Biochemist: The target is a heterokaryon incompatibility protein from Colletotrichum, possibly just one domain of it, and the binder is a nanobody.

Target sequence: MEASYEYTSLPHSRATRLIRLYSDANKDAPLGCELREVSVDEPLPPYVALSYTWNGEEPSVKLKISASAGDDPAVTRILLITPNYAAALNVLRNSELVRQHELWVDAICINQACKDEKGAQVVMMATIYKEAEDVLIWLGSEWAPKT

Starting nanobody: QVQLQESGGGLVQAGGSLRLSCAASGSTSSIRAMGWYRQAPGKEREFVAGIYDNGYILYADSVKGRFTISRDNAKNTVYLQMNSLKPEDTAVYYCAVILLGSKYVFTDNEEAYQYWGQGTQVTVSS

The two are predicted to dock like this:
């Protein structure tokens, strides 16, 4: 049973979300992650921020979002992401990087359906990148450090 | 080499409180995070709470709101304040550390931990 993932509201403008991307030995397995709210005004888990150039793609690839406590475990929550993001995450999901870091990914960590949240998160992006342990840029077939 | 000593376990009535301590000694400058796990009879050891050297905290859902992890400024001792205790909290509680350079870093991944304490018994009676 599948249903669209429904974001909860962020508690304030200095909050964002991080994901923990799941690995899978089967490279054809669906992508999955857990999603967690954090505040940049408090201690943060180790994370890296991911960056890419928008290419006009439509979201079409399923990303499974892990159920929160109190959710019906029989329902799989799905967020659609672009094929470009899916390819980028698929390269990462079995890497040492995701064993040691949570990730910030704007397409997933920001509720793209909420105009007010998007605006607040754009203001936050400089802080999010500054607090990350690294910033990686998707080059179309591989990730590279920004600097 | 890190040595860990838990203390503060005991017998308590349901609804009561206990405070566990875990003192780390030895080569403590390389500690990235510390965590509490517990194991009830006949069950797998499970994550309770973890705290990173920068102060980031994670709790298991089953204890969130009832348990509080903290550490002193020296970062060599962590505490677990356990409130509103239930019989299902009965277990041996283990302290453990994640070092810098570990293959895994998440406090809720048992494979991330290099050193474990001997454990302290917590028994919650109804």
């Amino acid at each position: 049973m599948e249903a669209s993932y429904e974001y909860t509201s962020l508690p304030h403008s200095r909050a964002t979300r991080l994901i923990r991307l799941y690995s899978d030995a089967n490279k054809d397995a669906p992508l999955g992650c857990e999603l967690r709210e954090v505040s940049v005004d408090e201690p943060l888990p180790p994370y890296v921020a991911l960056s890419y150039t928008w290419n006009g793609e439509e979201p079409s690839v399923k990303l499974k979002i892990s159920a929160s406590a109190g959710d019906d475990p029989a329902v799989t929550r799905i967020l659609l992401i672009t094929p470009n993001y899916a390819a980028a995450l698929n390269v990462l999901r079995n890497s040492e990087l995701v064993r040691q870091h949570e990730l910030w990914v704007d397409a997933i960590c920001i509720n793209q359906a909420c105009k007010d949240e998007k605006g607040a998160q754009v203001v936050m992006m400089a802080t999010i990148y500054k607090e990350a342990e690294d910033v990686l840029i998707w080059l179309g077939s591989e990730w590279a450090p920004k600097t | 080499q890190v040595q860990l000593q838990e203390s503060g376990g005991g017998l308590v009535q349901a609804g009561g409180s206990l405070r566990l301590s875990c003192a780390a000694s030895g080569s403590t400058s390389s500690i990235r995070a510390m965590g509490w796990y517990r194991q009830a009879p006949g069950k797998e050891r499970e994550f309770v709470a973890g705290i990173y050297d920068n102060g980031y905290i994670l709790y298991a859902d089953s204890v969130k709101g009832r348990f509080t992890i903290s550490r002193d400024n020296a970062k060599n001792t962590v505490y677990l304040q356990m409130n509103s205790l239930k019989p299902e909290d009965t277990a041996v509680y283990y302290c453990a550390v994640i070092l810098l350079g570990s293959k895994y870093v998440f406090t809720d991944n048992e494979e991330a931990y290099q050193y474990w304490g001997q454990g302290t018994q917590v028994t919650v009676s109804s």

What is the site like?

Structural biologist: The nanobody's CDR2 lies against a proline-rich target loop, P43 to P46, while CDR3 covers target R99 to E102. Salt bridges join binder R32 to target E133 and binder D108 to target R20. Numbering is sequential along each chain, with no antibody scheme. The structures and binding effects are all model predictions, so experiments might show something different.

Biochemist: Before I order K to Y at position 103 of the binder, does it hurt binding?

Structural biologist: No, it's predicted to be essentially neutral. In CDR3, K103 rests against target R99, despite their like charges, and its backbone hydrogen-bonds to target Q100. Tyrosine keeps the packing and removes the repulsion but loses the hydrogen bond, so the effects may cancel. The starting nanobody remains our baseline, the design each swap is made on and compared with.

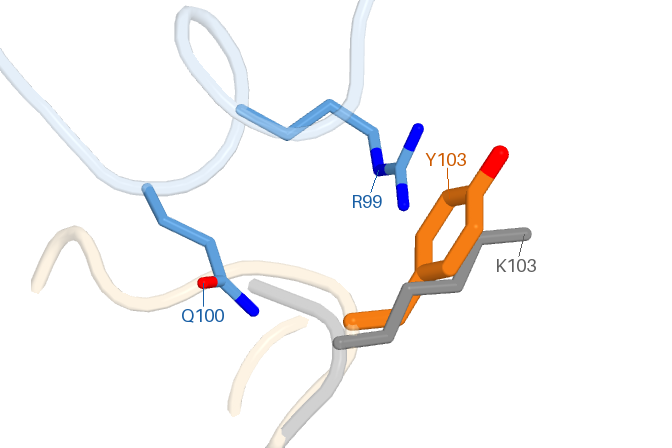
K to Y at position 103, with the old side chain gray, the new one orange and target R99 and Q100 blue. Only one of the repeated predictions is pictured each time, with dashes for its possible hydrogen bonds; the description keeps to bonds found in a majority of the models.

Biochemist: Would Y to P at position 56, together with K to W at position 103, be a gain or a loss?

Structural biologist: A large predicted loss, with no reliable binding pose. Y56 in CDR2 lies across target P43, L44 and P45. Proline lacks that broad ring and restricts the backbone, which could explain it, but the tryptophan replacing K103 beside target R99 may share the blame.

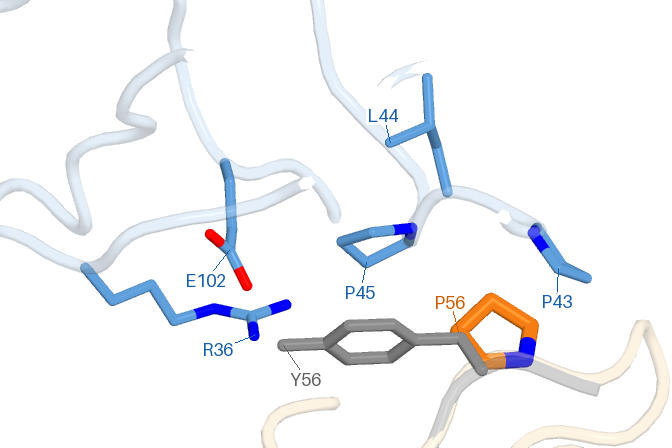
Y to P at position 56, with target R36, P43, L44, P45 and E102.

Biochemist: Is F to W at position 106 likely to hurt the interaction?

Structural biologist: No, predicted binding stays about the same, and the baseline stands. F106 in CDR3 nestles against target R20, R99, H101 and E102. Tryptophan keeps those contacts and reaches target Q100, while binder V105 gains a backbone hydrogen bond with R99. There seems to be room for a larger ring, but little reward.

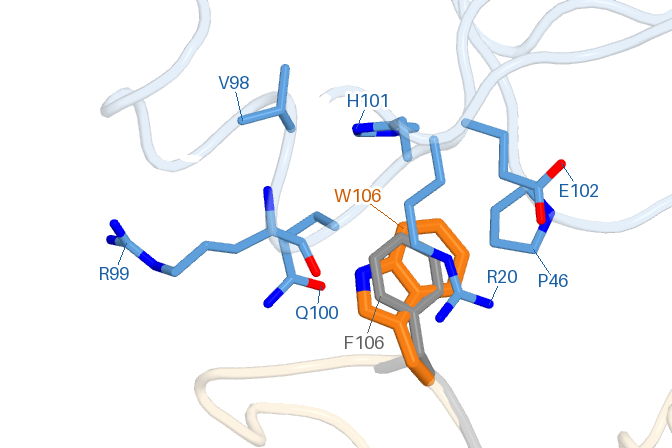
F to W at position 106, with target R20, P46 and V98 through E102.

Biochemist: Explain what R to W at position 32 does to binding.

Structural biologist: It severely impairs predicted binding, and the nanobody can't be placed with confidence. R32 in CDR1 pairs with target E133. Tryptophan is bulky and uncharged, so it can't replace that salt bridge and may also fit poorly.

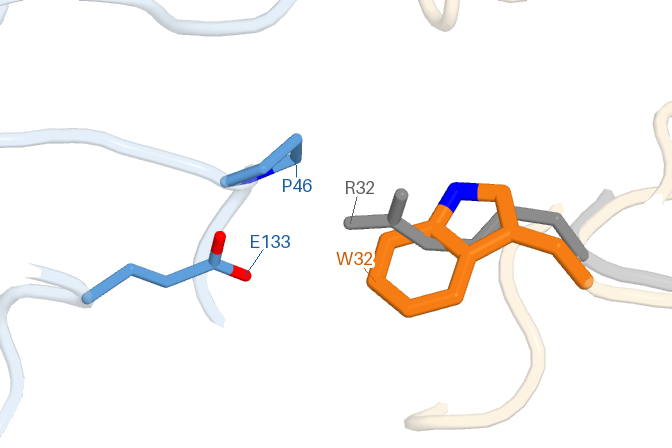
R to W at position 32, with target P46 and E133.

Biochemist: Should I prioritize F to E at position 106?

Structural biologist: No, predicted binding falls sharply, leaving no dependable pose. Glutamate might look attractive beside target R20 and R99, but arginines also offer flat surfaces for a ring to lie against. Since phenylalanine and tryptophan both fit, this spot probably needs packing more than an opposite charge.

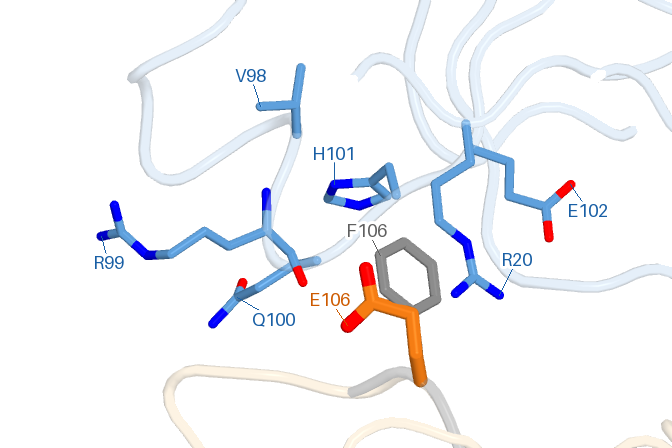
F to E at position 106, overlaid on the earlier pose, with target R20 and V98 through E102.

Biochemist: Which direction does affinity move with Y to W at position 104?

Structural biologist: Upward, in the prediction. Both rings lean on target R99 from CDR3, and neighboring binder V105 gains a backbone-to-backbone hydrogen bond with that arginine. The loop may sit better, though the same bond appears with tryptophan at 106 without a benefit, so it isn't a full explanation. W104 joins the baseline.

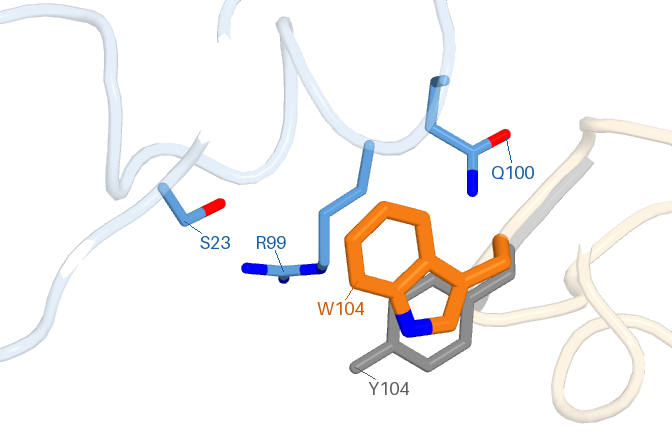
Y to W at position 104, with target S23, R99 and Q100.

Biochemist: Before V to Q at position 105 goes on the order sheet, does it hurt binding?

Structural biologist: No, it's predicted to help, and it carries forward. Glutamine keeps valine's backbone bond to target R99 and its contact with Q100, but no longer touches target P46. Binder R32 now meets P46 and binder F106 meets Q100, while binder K103 loses its hydrogen bond to Q100. The benefit may come from that repacking.

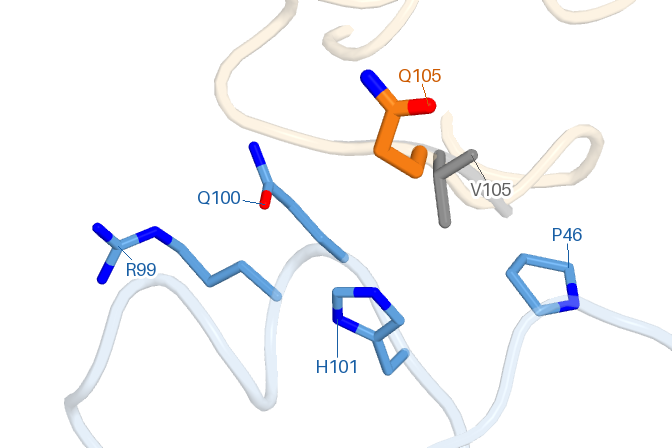
V to Q at position 105, with target P46, R99, Q100 and H101.

Biochemist: Is Y to F at position 52 a gain or a loss?

Structural biologist: A large computed loss, with no trustworthy pose. Y52 in CDR2 sits against target P46, and phenylalanine removes only its hydroxyl. That suggests the hydroxyl matters, but the contacts don't reveal why.

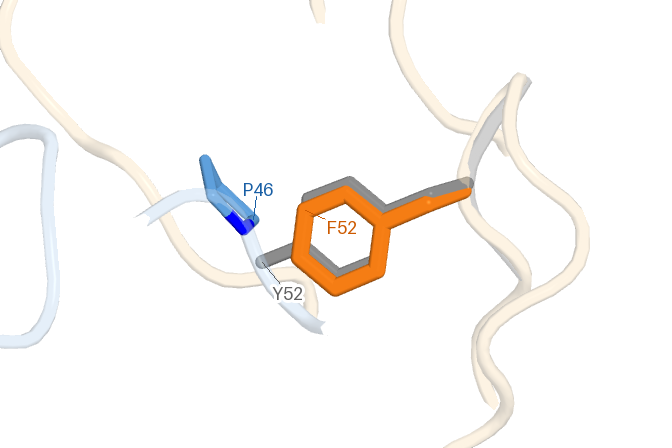
Y to F at position 52, overlaid on the earlier pose, with target P46.

Biochemist: Is a design with R to Y at position 32 and F to D at position 106 likely to bind less well?

Structural biologist: Yes, it's expected to be far weaker, and its placement is uncertain. Tyrosine can't make arginine's salt bridge to target E133, and aspartate removes the ring that touches target R20 and R99 through H101. Either swap could be enough, and this design doesn't separate them.

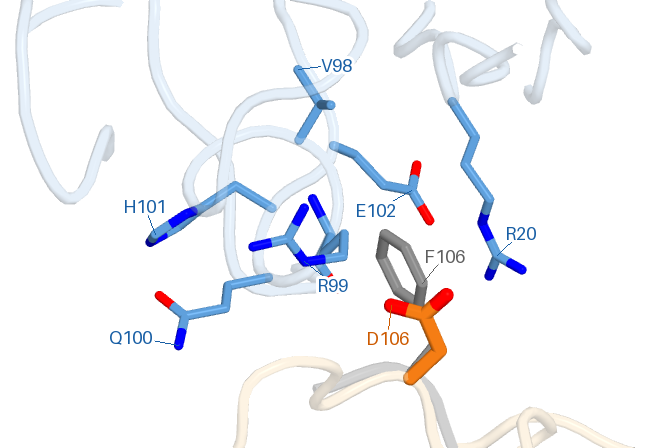
F to D at position 106, overlaid on the earlier pose, with target R20 and V98 through E102.

Biochemist: Explain what Y to V at position 56 and W to F at position 104 do together.

Structural biologist: They greatly impair modelled binding, and no convincing pose emerges. Both shrink a packing side chain, one against target P43 to P45 and the other against target R99. Both designs lacking Y56 fare badly, which hints that its ring matters, but each carries a second swap.

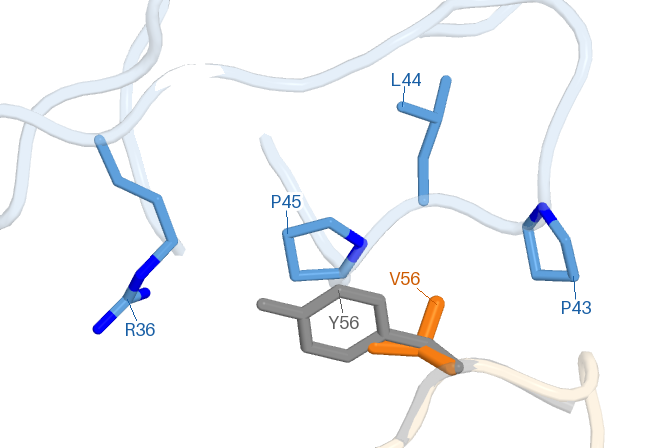
Y to V at position 56, overlaid on the earlier pose, with target R36, P43, L44 and P45.

Biochemist: Should I prioritize R to K at position 32 combined with Q to W at position 105?

Structural biologist: Yes, predicted binding rises, and both enter the baseline. Lysine preserves the salt bridge to target E133 and the contact with P46. Tryptophan keeps the backbone bond to target R99 and extends glutamine's packing from target Q100 to P46 and H101. A ring spanning both parts of the site plausibly helps, though neither swap can be credited alone.

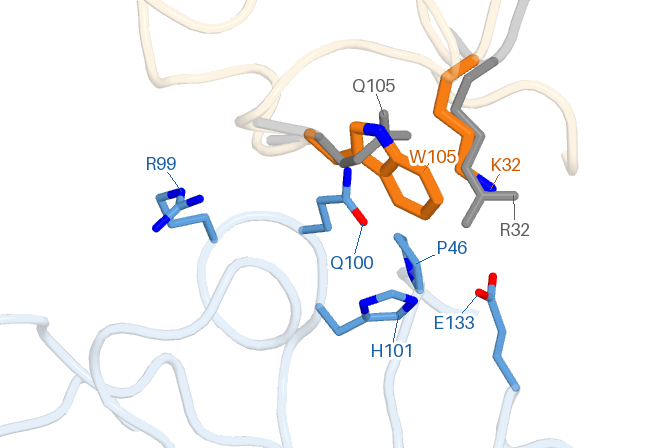
Q to W at position 105 and R to K at position 32, with target P46, R99, Q100, H101 and E133.

Biochemist: Which way does affinity move with K to M at position 32?

Structural biologist: Downward, as modelled. Methionine is roughly lysine's shape without the charge. It loses the salt bridge to target E133 and only grazes target P46, which supports the idea that this position needs a positive side chain.

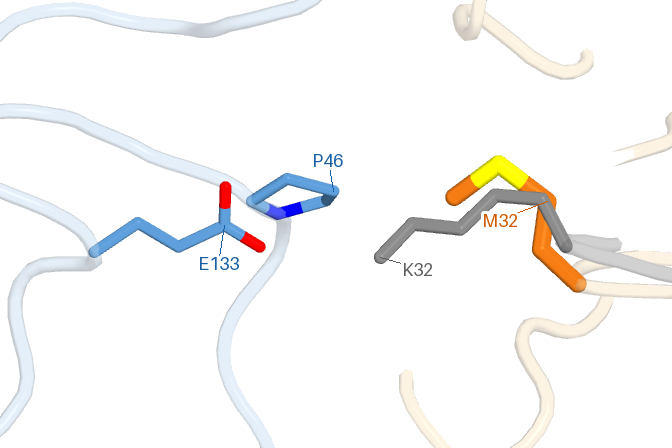
K to M at position 32, with target P46 and E133.

Biochemist: Before I order N to E at position 54, does it hurt binding?

Structural biologist: Yes, predicted binding suffers badly, and the pose becomes unreliable. N54 in CDR2 hydrogen-bonds to the backbone of target L44. Glutamate is longer, and its charged side chain can't donate a hydrogen bond, so it probably can't fill that role.

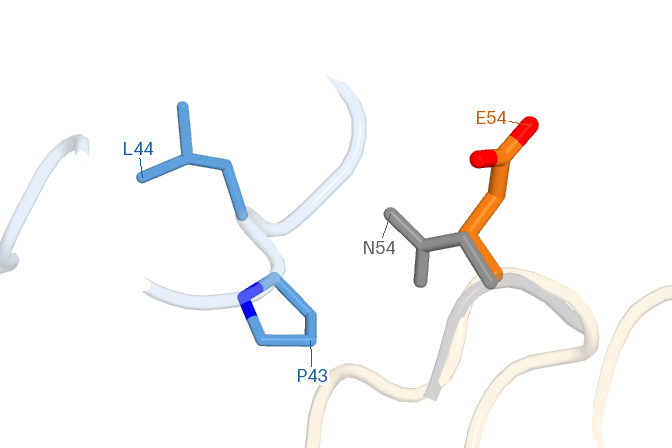
N to E at position 54, overlaid on the earlier pose, with target P43 and L44.

Biochemist: Would S to D at position 102 be a gain or a loss?

Structural biologist: A large predicted loss. This CDR3 residue hydrogen-bonds to target Q100 through its backbone both before and after, so the contacts don't explain the drop. The added charge or size might disturb the loop.

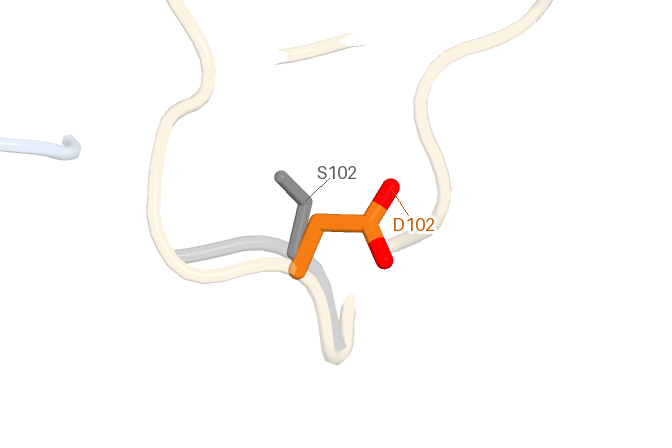
S to D at position 102, with no target residue close enough to be drawn.

Biochemist: Is W to D at position 104 likely to hurt the interaction?

Structural biologist: No, it's predicted to stay about the same, and the baseline keeps W104. Aspartate gives up the ring's packing against target R99 and only brushes R99 and Q100. Meanwhile binder K103 picks up target E96, and binder F106 picks up target E102. Those contacts may compensate, so a ring here seems dispensable in this design.

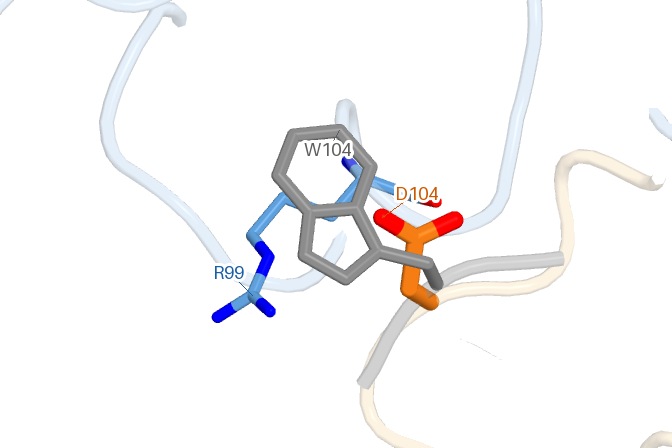
W to D at position 104, with target R99.

Biochemist: Explain what W to G at position 105 does to binding.

Structural biologist: It sharply impairs predicted binding, with no credible pose left. Glycine removes the side chain touching target P46, Q100 and H101. Its flexibility may also loosen the backbone that bonds to target R99.

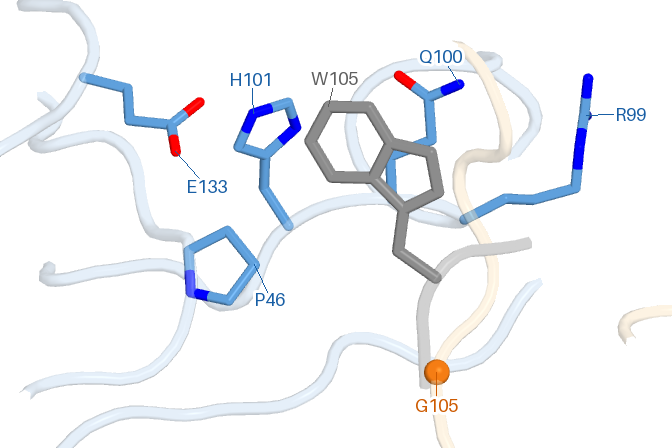
W to G at position 105, overlaid on the earlier pose, with target P46, R99, Q100, H101 and E133.

Biochemist: Which design comes out best overall?

Structural biologist: The one with R to K at position 32, Y to W at position 104 and V to W at position 105. It's predicted to bind far better than the starting nanobody, with a confidently modelled interface.

Final sequence: QVQLQESGGGLVQAGGSLRLSCAASGSTSSIKAMGWYRQAPGKEREFVAGIYDNGYILYADSVKGRFTISRDNAKNTVYLQMNSLKPEDTAVYYCAVILLGSKWWFTDNEEAYQYWGQGTQVTVSS

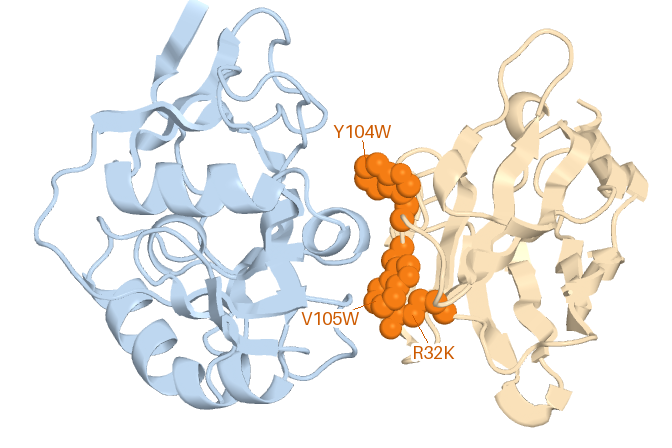
The whole final complex, with the target pale blue, the binder pale orange and the side chains that differ from the start as orange spheres.

Biochemist: So what does this target want from a binder?

Structural biologist: The predictions favor aromatic packing supported by a few polar contacts. Keep tyrosines at binder positions 52 and 56 against the target's proline-rich loop, and asparagine at 54 for the backbone of target L44. Position 32 favors lysine or arginine opposite target E133. In CDR3, they favor serine at 102, an aromatic ring at 106 against target R20 and R99 to H101, and, alongside K32, tryptophan at 105 reaching from target P46 to H101. Binder D108 also pairs with target R20, though no swap probes it.

Binder positions 103 and 104 look more forgiving, although tryptophan beats tyrosine at 104. The predictions argue against acidic side chains at 54, 102 or 106, an uncharged residue at 32, glycine at 105, and losing the hydroxyl of Y52.